The target is a nucleotidyltransferase family protein from Brevundimonas.

Target sequence: MAATLTRPLLRDQALTRLRDLESRLRQMGIVSLFLFGSTARDEAGPDSDVDLFGDLDPERHFGFAYFGLSGEIGDLIGQKVDFMSRESLHPMLKDRIIASGVRVF

Starting antibody Fv, with its heavy chain (HC) and light chain (LC) each numbered sequentially: VH: QVQLQQPGADLVRPGVSVKLSCKASGYTFTWHWMNWVKQRPGQGLEWIGMIDPSGSDIRLSQKFKDKATLTVDKSSSTAYMQLSSPTSEDSAVYYCARLDALRTGFLYWGQGTLVTVSA VL: DIVLTQSPASLTVSLGQRATISCRASKSLLIGGNNLLEWYQQKPGQPPKLLIYRASRLESGIPARFSGSGSRTDFTLTINPVEADDVATYYCQQSLELPVTFGGGTKLEIK

Modelled complex:
Amino acid sequence: MAATLTRPLLRDQALTRLRDLESRLRQMGIVSLFLFGSTARDEAGPDSDVDLFGDLDPERHFGFAYFGLSGEIGDLIGQKVDFMSRESLHPMLKDRIIASGVRVF
Amino acid sequence: QVQLQQPGADLVRPGVSVKLSCKASGYTFTWHWMNWVKQRPGQGLEWIGMIDPSGSDIRLSQKFKDKATLTVDKSSSTAYMQLSSPTSEDSAVYYCARLDALRTGFLYWGQGTLVTVSA
Amino acid sequence: DIVLTQSPASLTVSLGQRATISCRASKSLLIGGNNLLEWYQQKPGQPPKLLIYRASRLESGIPARFSGSGSRTDFTLTINPVEADDVATYYCQQSLELPVTFGGGTKLEIK
């Protein structure tokens, strides 16, 4: 399902959709997932991304597949997703993002 | 249905830059990286690079860093690749293709554009 | 860069026989229980078509006579039985790291 929603997701809607994907996301090598940003605060606007960070299995290289994660999660939940590994978080913001993160799994 | 539309052919004079297009439909263009792949006659496939259509990130194979320039037009859902200073070695079919993360590879391909650099 | 070496470069078989195509990687493609190697079929004038992903998983809509096997550095595409529609060039691809690389191809012909 690739439809783009015109209304932003509420925090609990995003969490529900993402938690339903846990098995698939773990199978792809994502071992933890957190929601942050405007969606986590229920402040998302119509064009807001769903901001996610997570940990990748240290025994796996994501290599080429990493570049498809945001799009695949987005297609499945019907909203634009911005997924970053924990290591990819901007150093100036990393601690605040981690502290504000809402655990998906 | 995901479709990637490319013109079938382009005849190019040596040294005259050419800009190849790939129009996407059937999915949300700005959510997925677009890739480019070269295939010379009688030779295999070479990955050129990819672009995030939200406009901020490009990854190029080192071999193509000075040859290919990747851009997008979000409003028309079209990706572009410009070949600079073409030579006969640039005569090839050029494909656009979209990564599928589950399949760890290219599930969707354009039909390819045959670029012929005249002598 | 990861080098993929396919053999043979060309292969001629009779209809109904088994075709076996080899791909060898310059480093292990095994990570987390998955071998990150793909197989494509390409017919003249067409783009490549995905057949097998993660070494052994059959793509939707591909006939079961296609199968992939192997692990780490040594991989095999098997076509059994070979049909006339299988005349094509076959490529392996690694998806472990950038730059993405492909094998040199194996051309399949029917006697």
């Amino acid at each position: 399902m690739a439809a783009t929603l015109t209304r932003p997701l509420l925090r609990d809607q995003a969490l529900t959709r993402l938690r339903d994907l846990e098995s698939r996301l773990r199978q792809m090598g994502i071992v933890s997932l957190f929601l942050f940003g405007s969606t986590a605060r229920d402040e998302a606007g119509p064009d807001s991304d769903v901001d996610l960070f997570g940990d990748l299995d240290p025994e796996r290289h994501f290599g080429f597949a990493y570049f498809g994660l945001s799009g695949e999660i987005g297609d499945l939940i019907g909203q634009k997703v911005d997924f970053m590994s924990r290591e990819s978080l901007h150093p100036m913001l990393k601690d605040r993002i981690i502290a504000s993160g809402v655990r998906v799994f | 249905q995901v479709q990637l539309q490319q013109p079938g052919a382009d005849l190019v004079r040596p040294g005259v830059s050419v800009k190849l297009s790939c129009k996407a439909s059937g999915y949300t263009f700005t959510w997925h990286w677009m890739n480019w792949v070269k295939q010379r006659p009688g030779q295999g496939l070479e990955w050129i690079g990819m672009i995030d259509p939200s406009g901020s990130d490009i990854r190029l194979s080192q071999k193509f860093k000075d040859k290919a320039t990747l851009t997008v037009d979000k409003s028309s859902s079209t990706a572009y690749m410009q070949l600079s200073s073409p030579t006969s070695e640039d005569s090839a079919v050029y494909y656009c293709a979209r990564l599928d993360a589950l399949r760890t590879g290219f599930l969707y391909w354009g039909q390819g554009t045959l670029v012929t650099v005249s002598a | 860069d990861i080098v993929l070496t396919q053999s043979p470069a060309s292969l001629t078989v009779s209809l109904g026989q088994r075709a076996t195509i080899s791909c060898r990687a310059s480093k292990s493609l095994l990570i987390g229980g998955n071998n990150l190697l793909e197989w494509y079929q390409q017919k003249p004038g067409q783009p490549p078509k995905l057949l097998i992903y993660r070494a052994s998983r059959l793509e939707s809509g591909i006939p079961a006579r296609f199968s992939g096997s192997g692990s780490r550095t040594d991989f095999t595409l098997t076509i059994n039985p070979v049909e006339a529609d299988d005349v094509a060039t076959y490529y392996c691809q690694q998806s472990l790291e950038l730059p993405v690389t492909f094998g040199g191809g194996t051309k399949l012909e029917i006697k």

All structures and binding effects here are a model's predictions, with nothing measured in the lab.

## Design 1

What happens with tyrosine in place of HC Trp33 and arginine in place of LC Gly33? The tryptophan, in CDR-H1, lies against the target's helical Phe67 and hydrogen-bonds to its backbone. The glycine, in CDR-L1, has no stable contact.

Predicted affinity increases, and this becomes the running best. Tyrosine keeps the Phe67 packing without the hydrogen bond, while the arginine forms a backbone-to-backbone hydrogen bond with target Glu59. That loop anchor may help, but the swaps' effects cannot be separated.

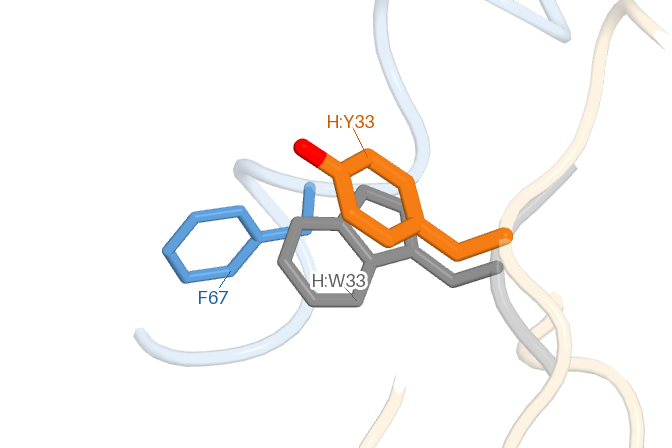
Tyrosine in place of HC Trp33 beside target Phe67, with the old side chain gray, the new one orange and the target blue. In every panel, a dashed line is a polar contact in that particular model; the text counts only contacts that most of the models share.

## Design 2

How does the running best respond to leucine in place of HC Tyr27, tyrosine in place of LC Arg33 and glutamine in place of LC Leu98? Tyr27 has no lasting contact, Arg33 bonds to target Glu59, and Leu98, in CDR-L3, packs against target Phe64 and Phe67.

The design is far less likely to bind, by the model, and is dropped. The antibody shifts: LC Tyr33 meets target Tyr66 and Ser88, LC Gln98 meets target Met92, and HC Leu27 stays uninvolved. HC Leu99 and Phe106 also lose contacts with the target's phenylalanines, suggesting a disrupted hydrophobic core.

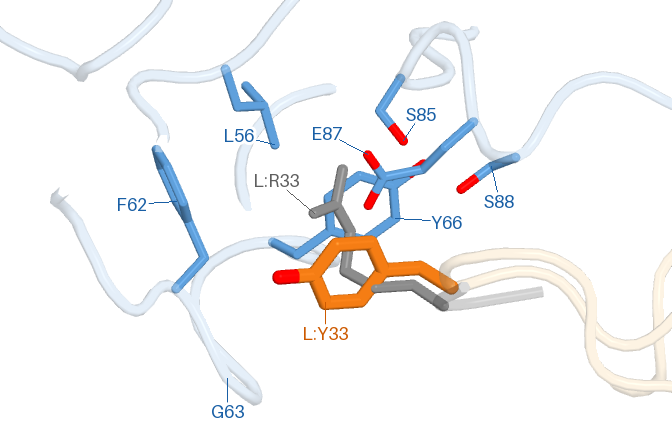
Tyrosine in place of LC Arg33, with target residues including Tyr66 and Ser88.

## Design 3

HC Thr104, in CDR-H3, rests on target Ala65. What does aspartate in place of it do?

It increases predicted affinity, giving a new running best. Aspartate keeps the Ala65 contact and adds a salt bridge to target Arg60. Pairing that positive loop residue with a negative charge probably explains the gain.

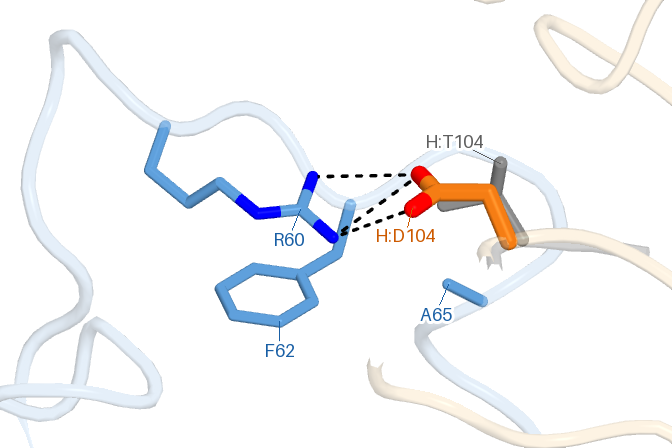
Aspartate in place of HC Thr104, with target Arg60, Phe62 and Ala65.

## Design 4

What follows from asparagine in place of LC Gly32, arginine in place of LC Asn34 and aspartate in place of LC Leu98? Gly32 grazes target Pro58 and Glu59, Asn34 hydrogen-bonds to the Glu59 backbone, and Leu98 touches target Phe64 and Phe67.

Predicted affinity decreases sharply, so the running best stands. Asn32 bonds to the Glu59 backbone, but LC Arg33 loses its bond there, Arg34 sits near the like-charged target Arg60, and Asp98 leaves the phenylalanines. Repulsion and lost hydrophobic packing plausibly outweigh the contacts gained elsewhere.

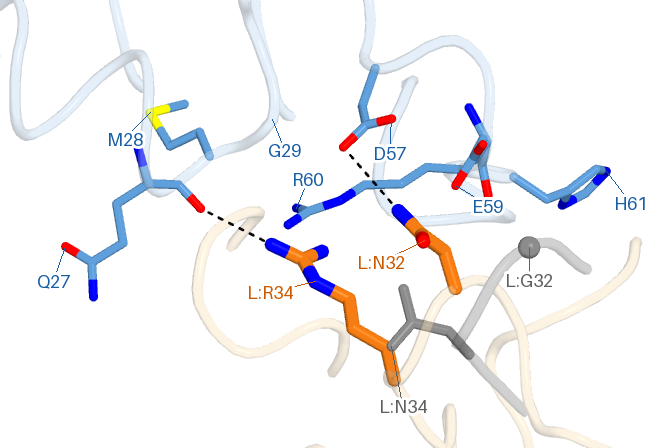
Asparagine in place of LC Gly32 and arginine in place of LC Asn34, near target Glu59, Arg60 and His61.

## Design 5

What about phenylalanine in place of HC Trp31, asparagine in place of HC Asp100 and lysine in place of LC Ile31? Trp31, in CDR-H1, covers target Gly74, Asp75 and Gly78 through Lys80. Asp100, in CDR-H3, lies near the equally negative target Glu72. Ile31, in CDR-L1, contacts target His61.

By the model, this design is more likely to bind, and all three swaps carry forward. Phe31 and Lys31 keep their predecessors' contacts, and Asn100 only brushes Glu72. Salt bridges appear from HC Arg98 to Glu72 and from HC Asp52 to Lys80. Relief of charge repulsion is a likely contributor, though it is not isolated.

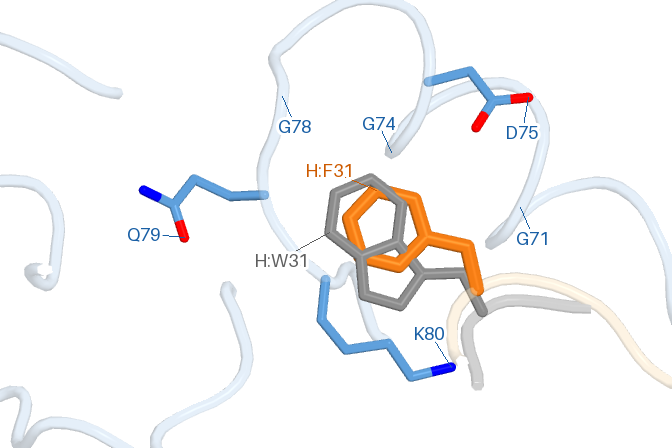
Phenylalanine in place of HC Trp31, with target Gly71, Gly74, Asp75 and Gly78 through Lys80.

## Design 6

LC Lys31 leans on target His61. How does serine in place of it fare?

Predicted affinity is essentially unchanged, and lysine stays. Serine keeps the packing and hydrogen-bonds to His61, while LC Arg33 gives up a hydrogen bond to target Glu59. The two may offset each other.

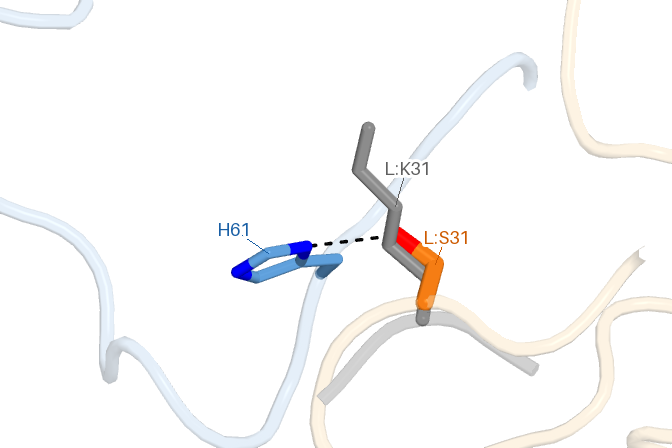
Serine in place of LC Lys31 beside target His61.

## Design 7

What is the effect of serine in place of LC Asn34, the CDR-L1 residue that hydrogen-bonds to the backbone of target Glu59?

The design is about as likely to bind, by the model, and is not kept. Serine bonds to the backbone of target Arg60 instead, and HC Met50 loses touch with target Phe64. Either small polar side chain apparently finds a partner along this loop.

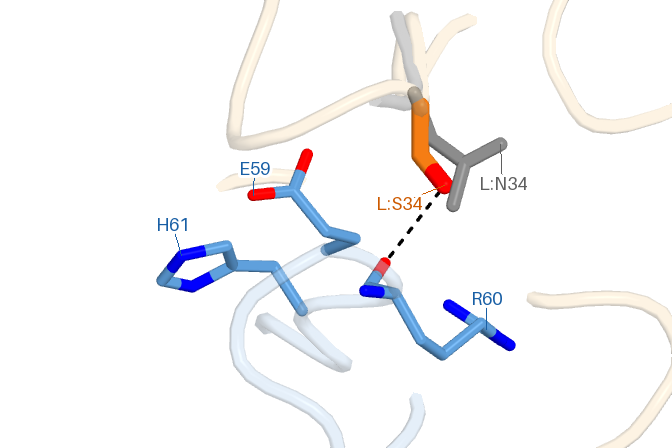
Serine in place of LC Asn34, with target Glu59, Arg60 and His61.

## Design 8

LC Val100, in CDR-L3, packs against target Phe64. What happens with aspartate in place of the valine?

Predicted affinity decreases steeply, and the swap is discarded. The model finds no reliable pose, so the new contacts are unknown. Burying a carboxylate against a nonpolar ring would mean stripping its water with little in return, which probably explains the loss.

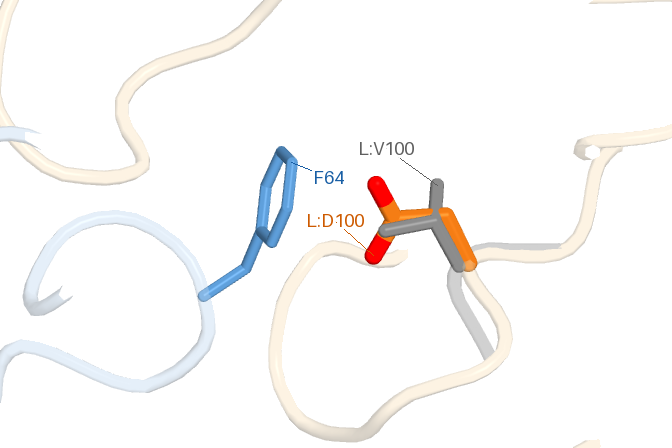
Aspartate in place of LC Val100, with target Phe64.

## Design 9

What comes of phenylalanine in place of HC Tyr33 and tyrosine in place of LC Leu98? Both original residues touch target Phe67, and the leucine also touches target Phe64.

Binding becomes much less likely, by the model, and neither swap is kept. The antibody moves, putting Phe33 on target Leu5 and Thr6 and Tyr98 on target Ala3, while HC Leu99 loses much of its helix packing. Tyr98 may be too bulky for the original site, or the missing HC hydroxyl may matter.

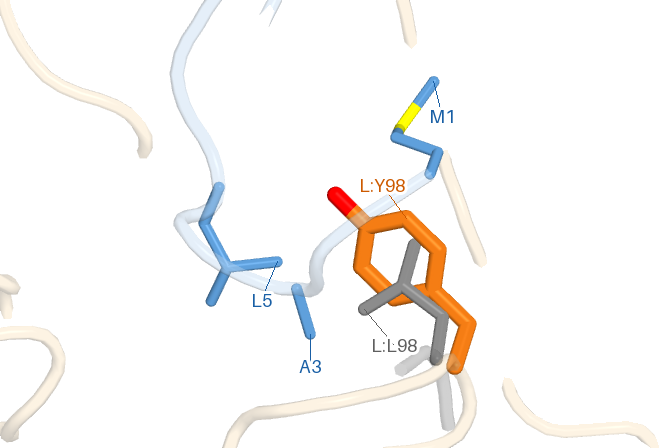
Tyrosine in place of LC Leu98, with target Met1, Ala3 and Leu5.

## Design 10

LC Leu36, in CDR-L1, just reaches target His61 and Gly63. How does tyrosine in place of it compare?

Predicted affinity holds about level, so leucine remains. Tyrosine packs against His61 and hydrogen-bonds to its backbone, while HC Met50 loses its contact with target Phe64. A gain at the rim may be balanced by a loss in the core.

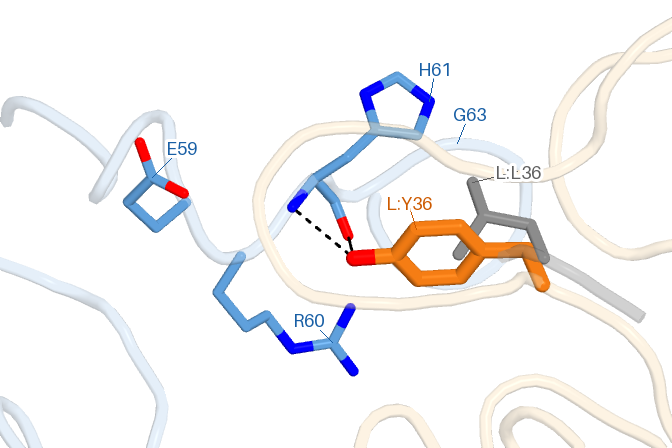
Tyrosine in place of LC Leu36, with target Glu59 through His61 and Gly63.

## Design 11

What does glutamine in place of LC Lys31, the neighbor of target His61, do?

It makes no real difference to predicted affinity and is set aside. Glutamine keeps the His61 contact, suggesting that a positive charge is unnecessary here. LC Arg33 gains a salt bridge to target Asp57 and another hydrogen bond to target Glu59, without evident benefit.

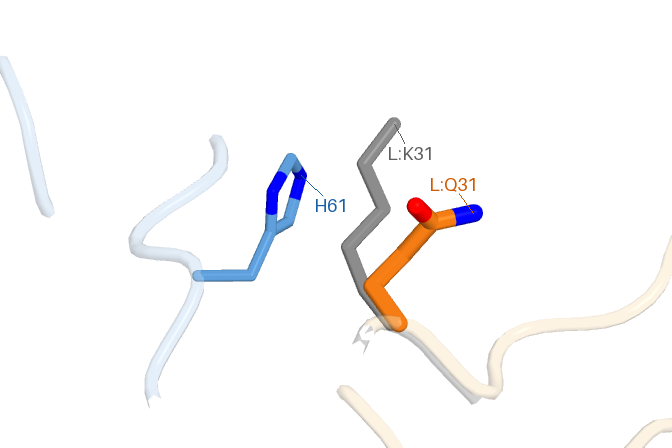
Glutamine in place of LC Lys31 beside target His61.

## Design 12

HC His32, in CDR-H1, packs against target Gly71 and Asp75 and hydrogen-bonds to the aspartate. What happens with arginine in place of it?

Predicted affinity decreases, and histidine is retained. Arginine forms salt bridges with target Glu72 and Asp75, but HC Arg98 loses its own bridge to Glu72. HC Phe31 and Leu99 also lose some packing, although other residues gain some. The longer side chain seems to compete for an acid that already has a partner.

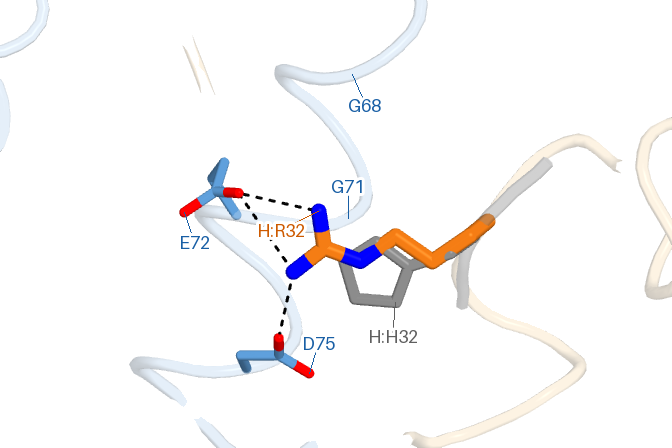
Arginine in place of HC His32, with target Gly68, Gly71, Glu72 and Asp75.

## Design 13

What results from glutamine in place of both HC Asp52 and HC Arg59? Within CDR-H2, the aspartate forms a salt bridge with target Lys80, and the arginine lies against target Phe67.

Predicted affinity hardly moves, and the running best is unchanged. Gln52 only skims Lys80, Gln59 has no stable contact, and HC Ser54 loses its hydrogen bond to Lys80. These contacts may be dispensable, or a new bridge from LC Arg33 to target Asp57 may compensate.

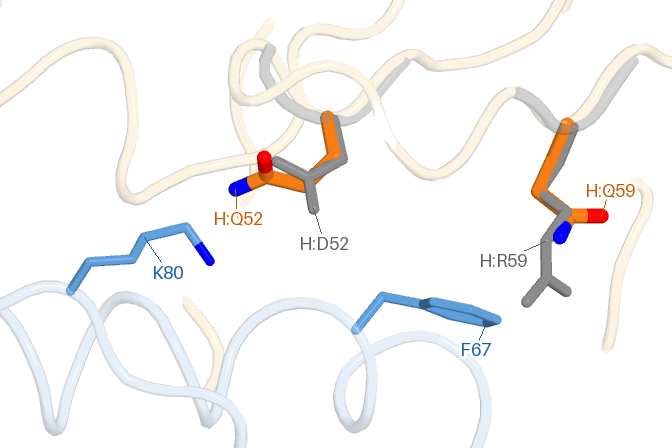
Glutamine in place of HC Asp52 and HC Arg59, with target Phe67 and Lys80.

## Design 14

How does the antibody fare with isoleucine in place of HC Phe31, tyrosine in place of HC Arg98 and leucine in place of LC Asn34? Phe31 covers the target surface around Gly74 and Lys80, Arg98 in CDR-H3 pairs with target Glu72, and Asn34 bonds to target Glu59.

It is far less likely to bind, by the model, and the swaps are dropped. No dependable pose emerges. Removing a flat ring, a positive charge and a hydrogen-bonding amide together may cost too much, but the individual shares are unknown.

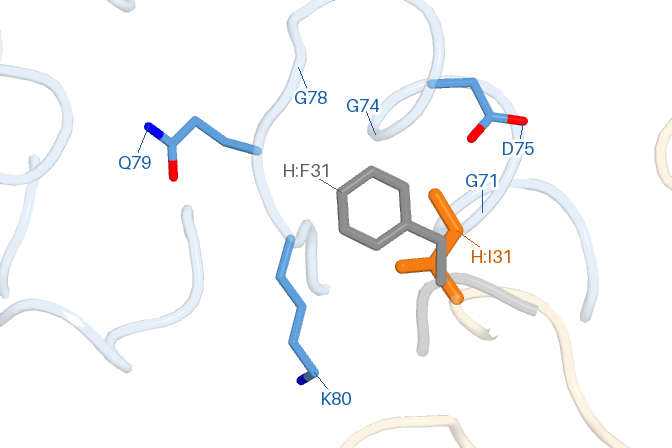
Isoleucine in place of HC Phe31, with target Gly71, Gly74, Asp75 and Gly78 through Lys80.

## Design 15

What about tryptophan in place of HC Phe31 and alanine in place of HC Ile58? Phe31 lies across target Gly74, Asp75 and Gly78 through Lys80, while Ile58, in CDR-H2, has no regular contact.

Predicted affinity stays much the same, and neither swap is adopted. Tryptophan covers the same patch and alanine remains uninvolved. HC Asp52 and Ser54 release Lys80 and HC Met50 leaves target Phe64, while LC Arg33 gains polar contacts. Either ring seems to suit this glycine-rich surface, so phenylalanine probably did not drive the gain in design 5.

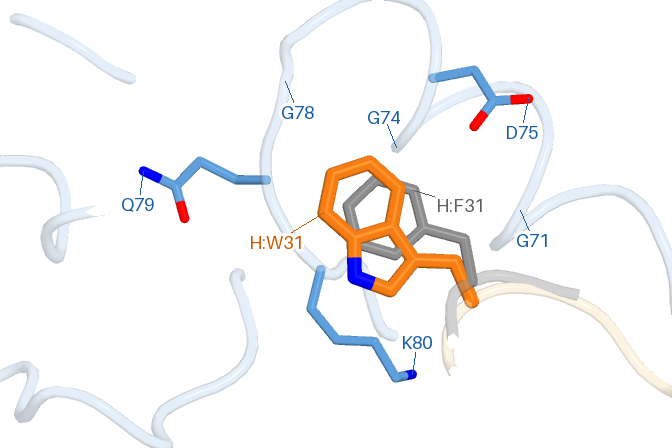
Tryptophan in place of HC Phe31, with target Gly71, Gly74, Asp75 and Gly78 through Lys80.

## Design 16

What follows from glutamate in place of HC Thr30, methionine in place of HC Tyr33 and tyrosine in place of HC Asn100? Thr30, in CDR-H1, grazes target Lys80, Tyr33 packs against target Phe67, and Asn100 brushes target Glu72.

A large decrease in predicted affinity leaves the running best in place. With no trustworthy pose, contacts cannot explain the result. Losing the ring against Phe67 and crowding CDR-H3 with tyrosine are both possible causes.

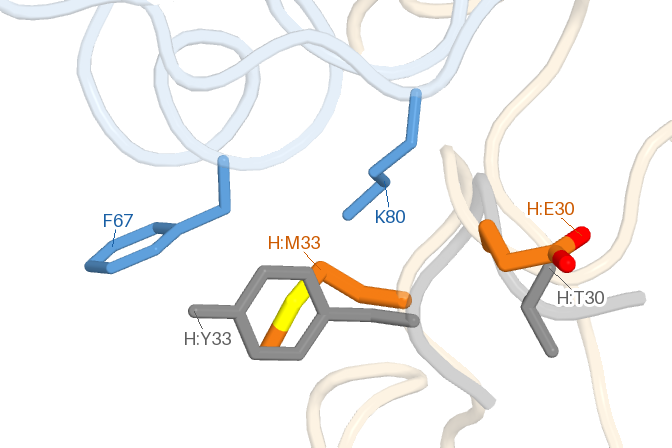
Methionine in place of HC Tyr33 and glutamate in place of HC Thr30, with target Phe67 and Lys80.

## Design 17

How does threonine in place of LC Lys31, which contacts target His61, turn out?

By the model, binding is about equally likely, and lysine stays. Like serine, threonine packs against His61 and hydrogen-bonds to it, while LC Arg33 loses a hydrogen bond to target Glu59. This position appears to accept varied side chains.

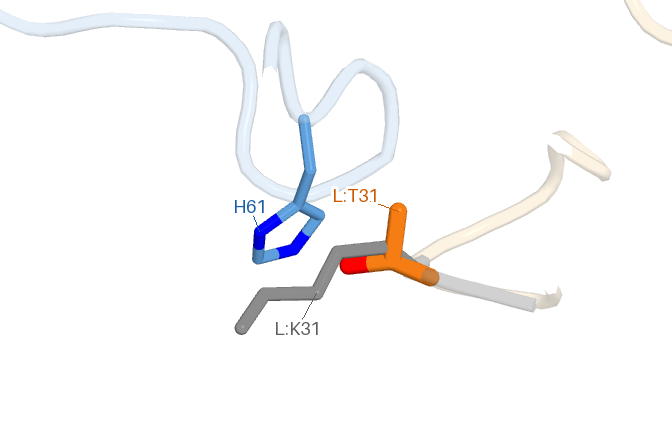
Threonine in place of LC Lys31 beside target His61.

## Design 18

LC Leu96, in CDR-L3, makes only glancing contact with target Gly63 and Phe64. What does valine in place of it do?

Predicted affinity remains similar, and the swap is not kept. Valine touches the same residues just as lightly, so shortening the side chain probably costs little. A new salt bridge from LC Arg33 to target Glu59 brings no clear gain.

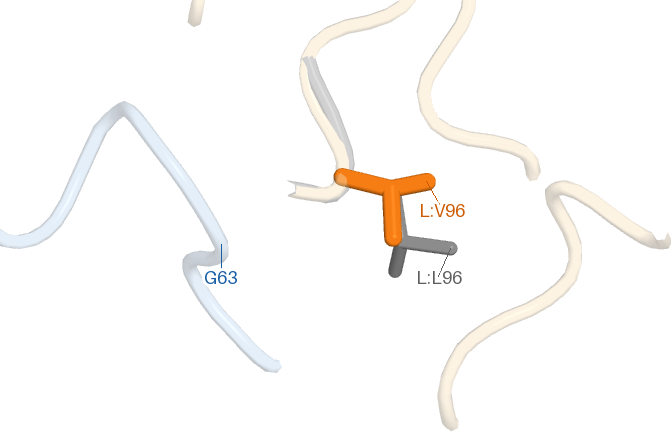
Valine in place of LC Leu96 beside target Gly63.

## What the target wants

Design 5 is the best overall, with a confidently modelled interface and a large increase in predicted affinity over the start. It carries HC Phe31, Tyr33, Asn100 and Asp104, and LC Lys31 and Arg33.

Final sequence: VH: QVQLQQPGADLVRPGVSVKLSCKASGYTFTFHYMNWVKQRPGQGLEWIGMIDPSGSDIRLSQKFKDKATLTVDKSSSTAYMQLSSPTSEDSAVYYCARLNALRDGFLYWGQGTLVTVSA VL: DIVLTQSPASLTVSLGQRATISCRASKSLLKGRNNLLEWYQQKPGQPPKLLIYRASRLESGIPARFSGSGSRTDFTLTINPVEADDVATYYCQQSLELPVTFGGGTKLEIK

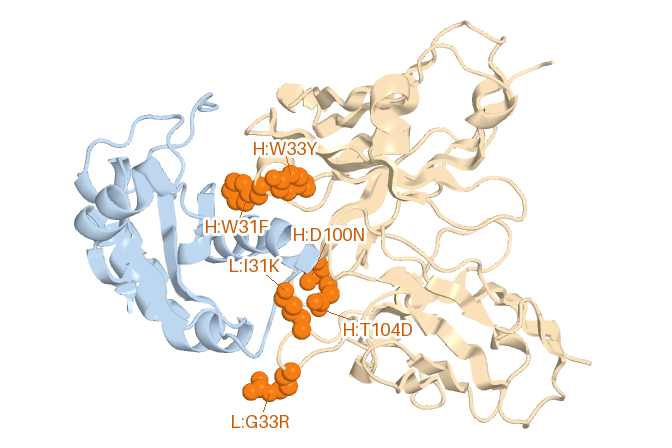
The final complex, with the target pale blue, the binder pale orange and the changed side chains as orange spheres.

The predictions favor a hydrophobic cradle for target Phe64 and Phe67, built from HC Tyr33, Met50, Leu99 and Phe106 and LC Leu98 and Val100. They also favor an aromatic ring at HC 31, over the end of the target's helix, and histidine over arginine at HC 32.

Around this core, they favor matched charges: aspartate at HC 104 for target Arg60 and, less certainly, arginine at HC 98 with neutral asparagine at HC 100 for target Glu72. LC Arg33 and a small polar residue at LC 34 hold the backbone of the target's Glu59 loop. LC 31, 36 and 96 tolerate the swaps tried.

The predictions argue against a negative charge at LC 100, like charges placed side by side, and competing partners for target Glu72. Replacing LC Leu98 also looks risky: every design that does so loses much predicted affinity, although each carries other swaps too.